Designing a minibinder against a GspE N-terminal domain

An arginine projects from a helix of the target, offering a positive tip for an acid to pair with and a long stem for other side chains to lean against. Nearby lie isoleucines, valines and a tryptophan. The target is a type II secretion system protein GspE N-terminal domain-containing protein from a Candidatus Melainabacteria bacterium, and the binder has 79 residues. Every structure and outcome here is computed, and none rests on a binding measurement.

Target sequence: MTEIDDNDTSDSVRLAELLTEAGYISQKDIDEAMQIGKETGMRVGRVLIVSGWLSENQLVAAVKAQTLVNNGKISRGAAVRALKIADEKELSFDSALQKMTATRLQALVKVDTRS

Starting binder: SEEEETEEERLQRERRRARILAIAELLKRAREENGLSEEEAEELLRRFQDLVESDGADPEARVSVFEEILREFLERRRQ

A model of the two together, with the target as the first chain:
């Protein structure tokens, strides 16, 4: 059962955490982006794109990953690995997940079996 | 190595911050002076992002590019 909005029992993860763990942006730069977002009222994702810190593909991938983790569809570790693969191989997030078939399968089974 | 924080890196960070703040101010003024809606602001930003990602204009010219797109958008929208 997928609950995009009901993942308070799963590992809620912030976009900033996924971005830094995947190596898309440094902690120093993401902290600055977050500060600018507070000062301007812009969401941090918009700051990251406008600044050039992230590409649109990187942001889209991270948002997809965040949603899947927070909805319990994949583990946080699987999300970070897929993000790293997507960036390293210049793939979409979906393609990176497919390359992790065994890992994605393990994460999916883990969610289904409530490991 | 990659952990060095040179003065060049600091200057580029400061320039990037200034550009972001300038764009945010332009959006704020567009909302206040020209009635730009939240939905219109998001569409404008999406078009800006698409342009800068595809064509890679000089980073220091990004504010001027944004101003030009905004002006065109407001003219079309306000008519």
């Amino acid at each position: 059962m997928t609950e995009i909005d009901d993942n308070d029992t799963s590992d809620s993860v912030r976009l900033a955490e996924l971005l830094t763990e995947a190596g898309y942006i440094s902690q120093k730069d993401i902290d600055e982006a977050m500060q600018i977002g507070k000062e301007t009222g812009m969401r941090v994702g918009r700051v990251l794109i406008v600044s050039g810190w992230l590409s649109e593909n990187q942001l889209v991938a991270a948002v997809k990953a965040q949603t899947l983790v927070n909805n319990g569809k994949i583990s946080r570790g699987a999300a970070v690995r897929a993000l790293k693969i997507a960036d390293e191989k210049e793939l979409s997030f979906d393609s990176a997940l497919q390359k992790m078939t065994a890992t994605r399968l393990q994460a999916l089974v883990k969610v289904d079996t409530r490991s | 190595s990659e952990e060095e924080e040179t003065e060049e890196e600091r200057l580029q960070r400061e320039r990037r911050r200034a550009r972001i703040l300038a764009i945010a101010e332009l959006l704020k003024r567009a909302r206040e002076e020209n009635g730009l809606s939240e939905e219109e602001a998001e569409e404008l930003l999406r078009r800006f992002q698409d342009l800068v990602e595809s064509d890679g204009a000089d980073p220091e010219a990004r504010v001027s590019v944004f101003e030009e797109i905004l002006r065109e958008f407001l003219e079309r929208r306000r008519q």

Binder helix 1 lies against target I36, T40, V47, V50, S51 and W53, while helix 2 runs past target R43, R46, I49 and E56. Residues belong to the binder unless marked as the target's. Each mutant is compared with the parent, the best design so far.

What happens with I20Y, in helix 1?

Prediction: The mutant is a far poorer predicted binder. I20 nestles among target I36, V47 and S51, whereas the tyrosine version cannot be placed reliably on the target. A large ring with a polar tip probably fits badly in this mostly greasy spot.

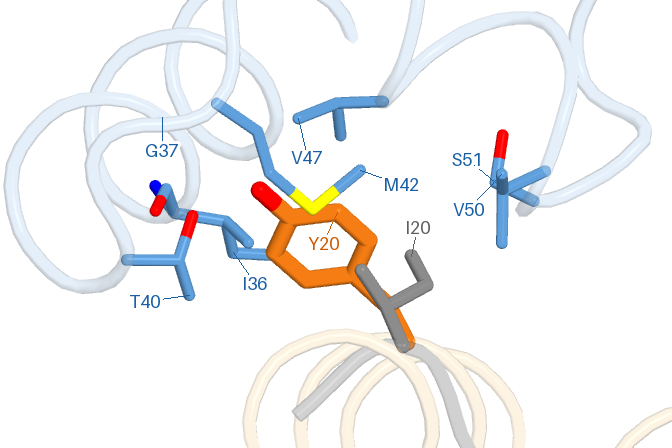
I20Y, overlaid on the parent's pose near target I36, V47 and S51, with the old side chain gray, the new one orange and the target blue. Each close-up shows one of several predicted models, with close polar atoms joined by dashes; the description keeps to bonds found in a majority of the models.

How does R17Q/E42L/Q49E fare?

Prediction: This is a far poorer predicted binder, with no dependable pose. In the parent, R17 forms a salt bridge with target E39, E42 pairs with target R43 and R46, and Q49 rests on target I49. Removing complementary charges and adding one beside a hydrophobic residue could each hurt.

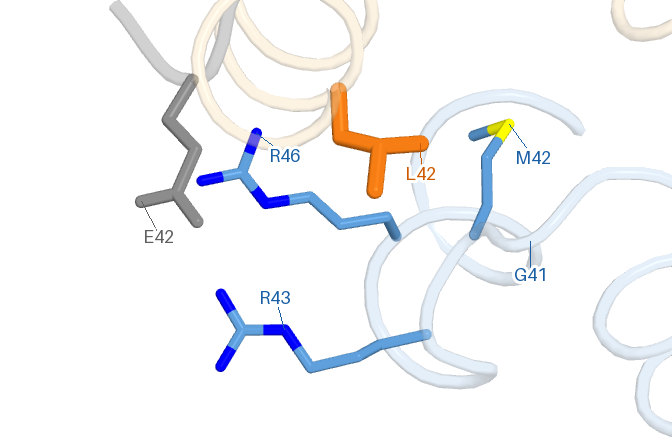
E42L, overlaid on the parent's pose beside target R43 and R46.

What about R17G/E53S/R62L, spread across all three helices?

Prediction: A far poorer predicted binder results, and its placement is uncertain. Glycine cannot reach target I36 or E39 as R17 does, and may loosen the helix. Serine shortens the side chain lying along target S55 and E56, and leucine cannot make R62's hydrogen bond to the backbone of target S51.

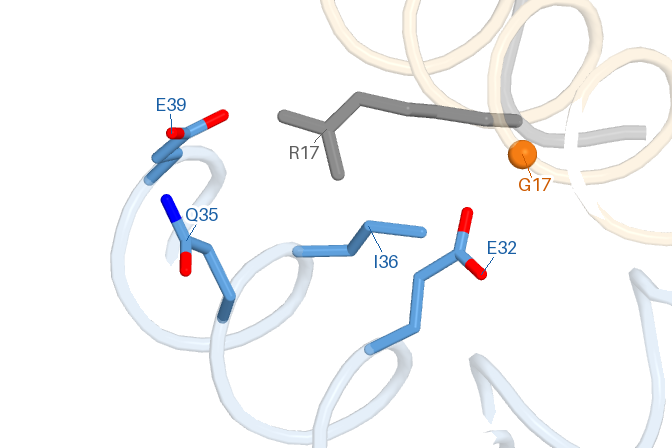
R17G, with target E32, I36 and E39.

Where does I20W/A24V/Q49M lead?

Prediction: It gives a poorer predicted binder. I20 and A24, which sits against target T40, both grow, while Q49 loses its amide beside target I49. Crowding along helix 1 is plausible, but there is no trustworthy pose to confirm it.

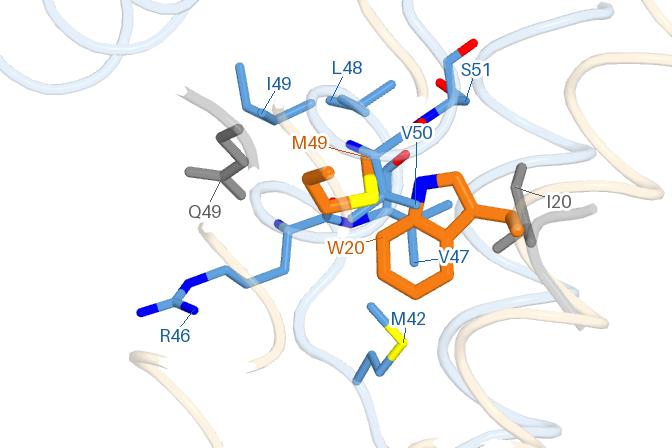
I20W and Q49M, overlaid on the parent's pose near target V47, I49, V50 and S51.

What does E42D do in helix 2?

Prediction: It makes a far better predicted binder, which becomes the parent. E42 reaches target R43 and R46; aspartate, one carbon shorter, pairs with target R46 alone. Elsewhere, I20 gains target V50, A24 meets target M42, and a backbone hydrogen bond links E38 with target R46, though R62 loses its bond to target S51. The shorter acid may let this design settle more snugly.

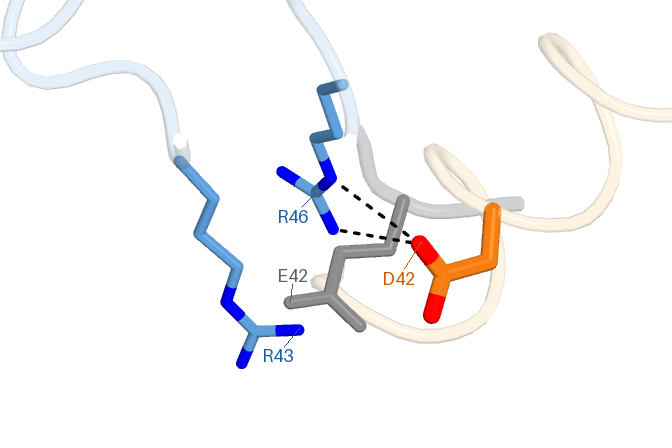
E42D, with target R43 and R46.

How does the new parent take E5W/I23W/F48L?

Prediction: The mutant is a far poorer predicted binder and finds no reliable pose. E5, in a loop, gives up its salt bridge with target K28. I23 lies against target V50, where tryptophan may be too bulky, and F48 only grazes target I49 and V50. The three effects cannot be separated.

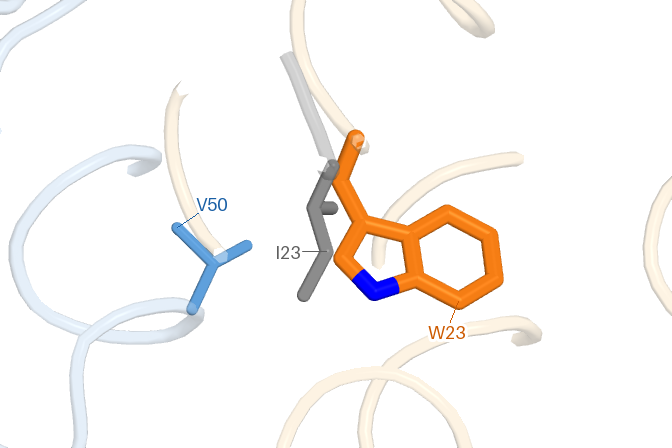
I23W, with target V50.

And R16W/I23W/D42E?

Prediction: Again we have a far poorer predicted binder, without a credible placement. Large rings replace R16, which lies along target S51 and W53, and I23, beside target V50. The acid paired with target R46 also lengthens. I23W is shared with the previous mutant, making it a suspect, though an unproven one.

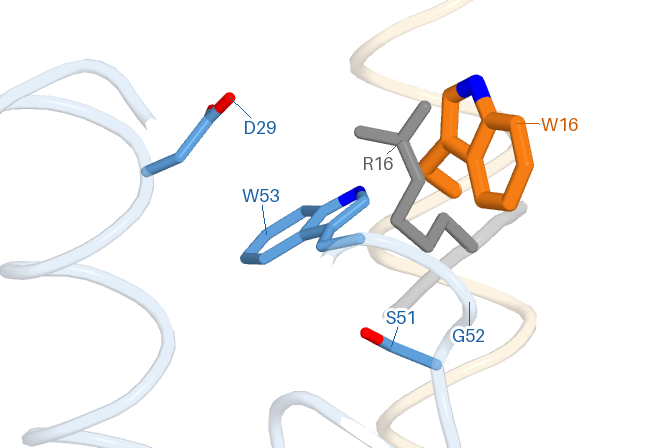
R16W, with target D29, S51 and W53.

What comes of E2Y/A41Q/D50A?

Prediction: A better predicted binder emerges and takes over as parent. A41 hardly reaches target R46, but glutamine lies against it and makes a hydrogen bond. D50A removes a negative charge near target E56, which the alanine just brushes, and position 2 has no lasting target contact either way. R62 also gains a bond to the backbone of target I49. Q41 offers the most visible explanation, but it is not tested alone.

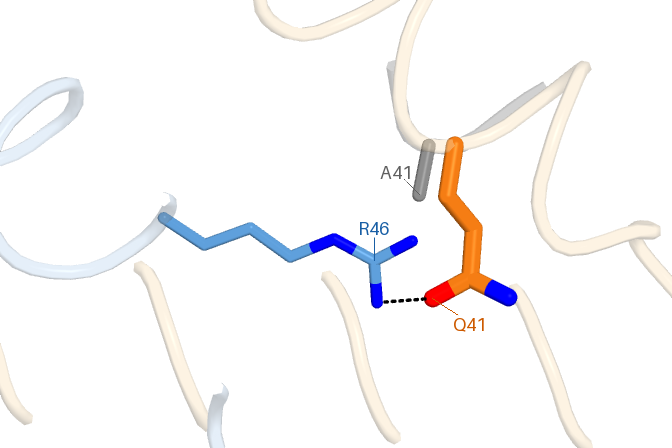
A41Q, with target R46.

What is the effect of R16H/I20T/R78K?

Prediction: This mutant is a poorer predicted binder. H16 keeps R16's contact with target W53 and adds a hydrogen bond to the backbone of target S51. The smaller, more polar T20 retains target I36 and S51 but loses target V50 and W53. Position 78 stays clear of the interface. Lost hydrophobic contact at position 20 may outweigh the new bond.

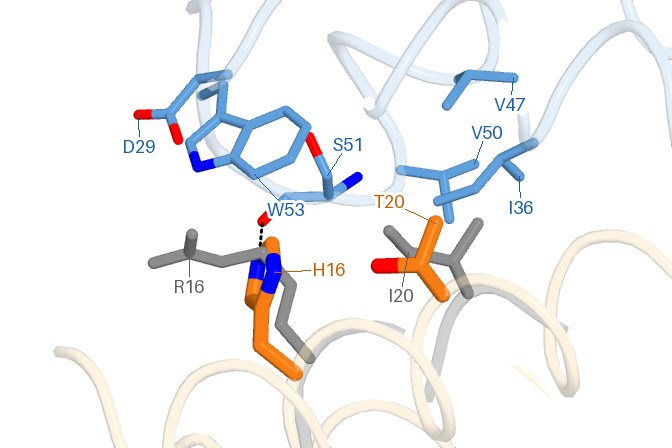
I20T and R16H, with target I36, V50, S51 and W53.

What about R62M, in helix 3?

Prediction: On its own, this mutation yields a poorer predicted binder. R62 hydrogen-bonds to the backbone of target I49 and V50, whereas methionine only skims target V50, S51 and G52. Q41 also stops lying against target R46, and L45 against target I49. The exposed backbone oxygens seem to want a donor, which methionine's side chain lacks.

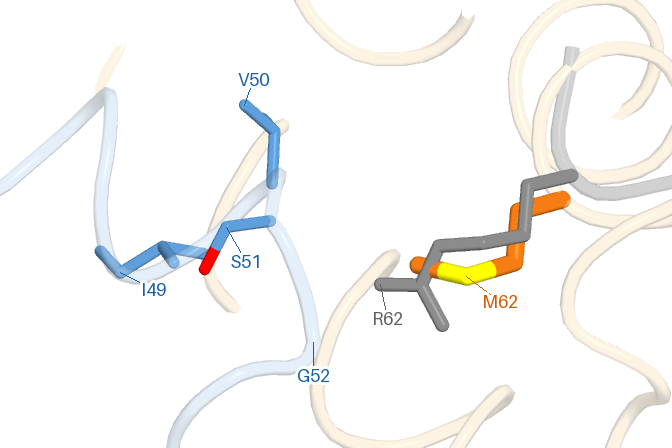
R62M, with target I49, V50, S51 and G52.

How does R16L/L21Q/A50Q compare?

Prediction: It is a poorer predicted binder than the parent. The local contacts do not explain why: L16 keeps target W53 and adds target S51, Q21 gains a hydrogen bond to target E39, and Q50 gains one to target E56. The cost may lie elsewhere, since I20 loses target W53 and R62 loses its bonds to the target backbone.

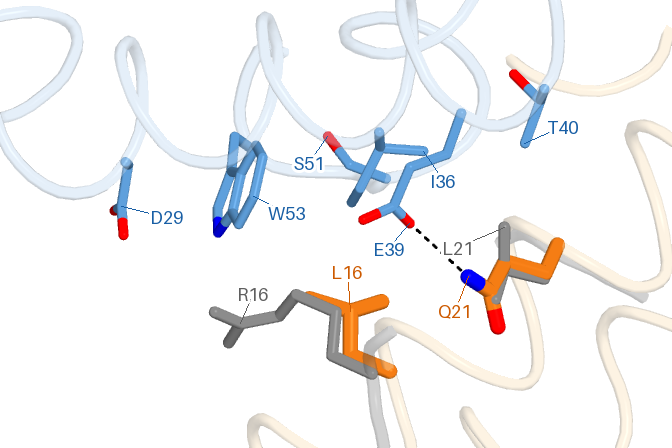
R16L and L21Q, with target E39, T40, S51 and W53.

What follows from A24V/L45F/A50G?

Prediction: The result is a far poorer predicted binder. V24 keeps target T40 and adds target M42. F45 stays on target R46 but trades target I49 for V50, and G50, like alanine, only brushes target E56. Meanwhile R17 slips off target I36, and Q41 no longer lies against target R46. Added bulk may shift the helices, and glycine may weaken helix 2.

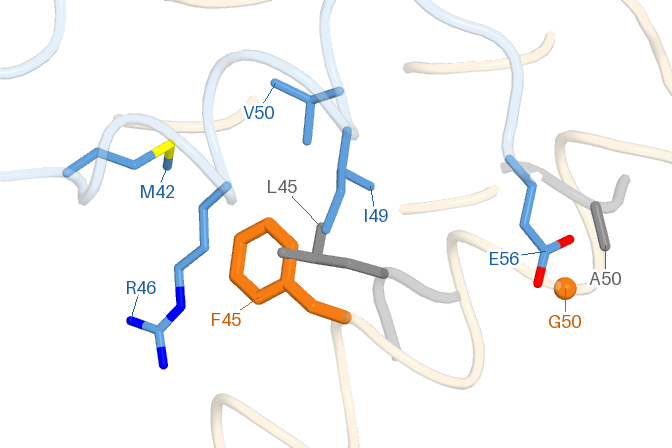
L45F and A50G, with target R46, I49, V50 and E56.

And Q41E/Q49L/E53D, all in helix 2?

Prediction: Together they make a better predicted binder, the new parent. E41 still lies along target R46, now with a salt bridge in place of glutamine's hydrogen bond. L49 keeps target I49 and E56 and extends to target L59. D53 preserves E53's contacts with target S55 and E56, including a backbone hydrogen bond and the nearby like charge. E38 switches from target R46 to R43, and R16 bonds to the backbone of target S51. Better charge pairing and wider hydrophobic contact could both contribute.

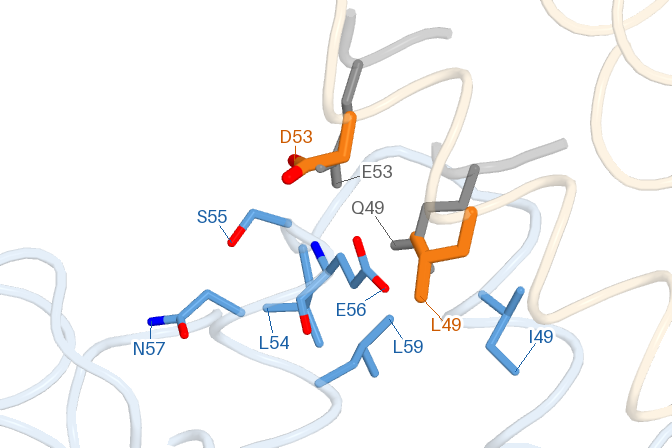
Q49L and E53D, with target I49, S55, E56 and L59.

What does R16V/E41A/D42E bring?

Prediction: It brings a far poorer predicted binder. V16 touches target S51 and W53 but cannot make R16's hydrogen bond. Neither A41 nor E42 holds a salt bridge with target R46, and E38 loses target R43. The collapse of this charged cluster is a likely cause.

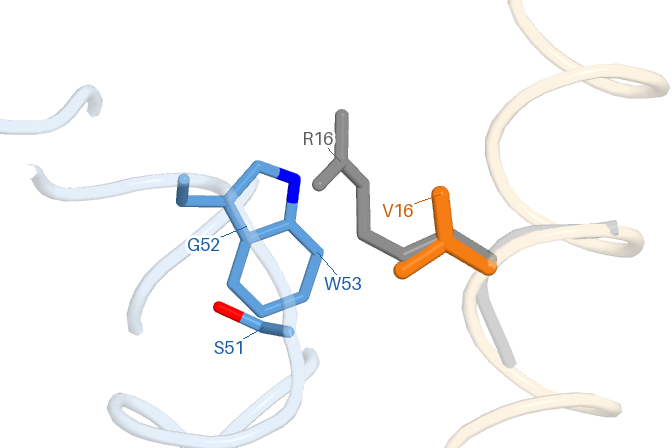
R16V, with target S51, G52 and W53.

What if D42E is made alone?

Prediction: The mutant is neither a clearly better nor a clearly poorer predicted binder, so D42 stays. The salt bridge moves from target R46 to R43. Length at this position matters greatly in the starting design, but perhaps less once E41 is there to hold target R46.

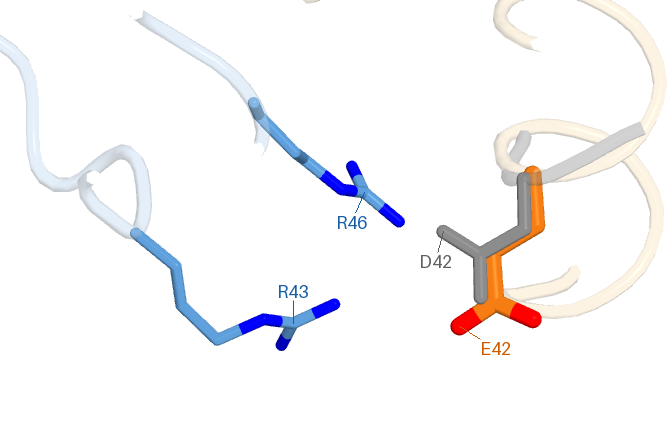
D42E, with target R43 and R46.

How about E3V/R17Q/I23R?

Prediction: This combination is a far poorer predicted binder, with no convincing pose. E3 has only a glancing contact with target K28 to lose. R17Q removes the charge paired with target E39, and I23R puts a charge where isoleucine covers hydrophobic target V50. Either could be costly.

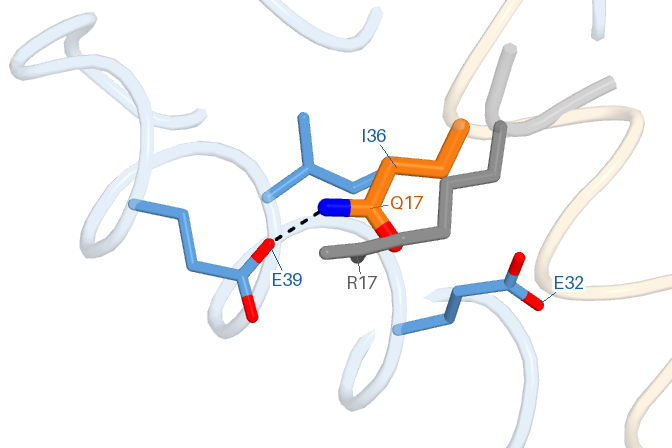
R17Q, with target E32, I36 and E39.

What happens with R17E/A24I/E41L?

Prediction: The mutant comes out a poorer predicted binder. E17 replaces the salt bridge to target E39 with a like charge near target E32 and E39. I24 keeps alanine's contact with target T40, and L41 lies against target R46 without pairing with its charge. The worse electrostatics probably count against it.

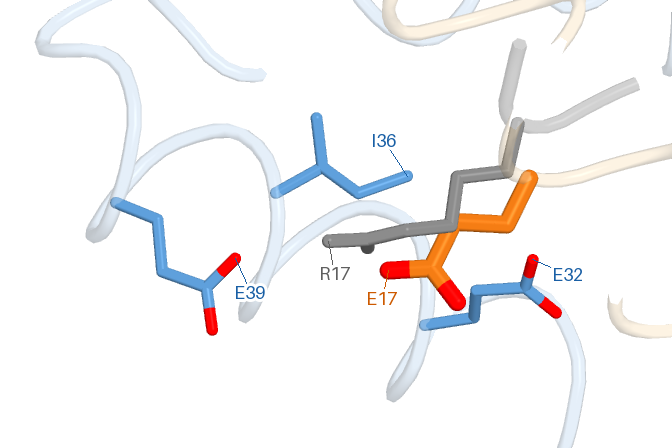
R17E, with target E32, I36 and E39.

The best design is therefore the parent reached with Q41E/Q49L/E53D. It differs from the start by E2Y/A41E/E42D/Q49L/D50A/E53D and is a far better predicted binder, with a confidently modelled interface.

Final binder: SYEEETEEERLQRERRRARILAIAELLKRAREENGLSEEEEDELLRRFLALVDSDGADPEARVSVFEEILREFLERRRQ

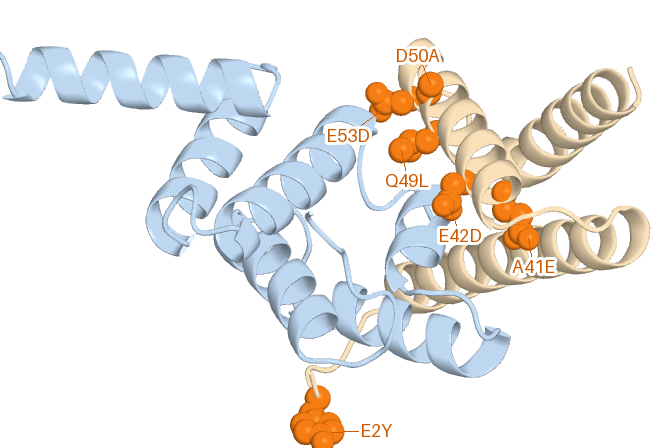
The final complex, with the target pale blue, the binder pale orange and the side chains that differ from the start as orange spheres.

So what does this target want? The predictions favor a hydrophobic center, with I20 against target I36, V47, V50, S51 and W53. I23 and F48 cover target V50, a small A24 meets target T40, and L45 and L49 flank target I49. Around this center they favor acids at 38, 41 and 42 facing target R43 and R46, with aspartate at 42 far ahead of glutamate in the starting design but about level once E41 is present. They also favor R17 opposite target E39, and the donors R16 and R62 against the backbone of target I49 to S51.

The predictions argue most directly against tyrosine at 20 and methionine at 62, each tested alone. Combined mutations also warn, less certainly, against tryptophan or threonine at 20, bulk or charge at 23, larger residues at 24, and removing the charges at 17 and 41. New hydrogen bonds at the rim do not guarantee a better predicted binder when established contacts slip.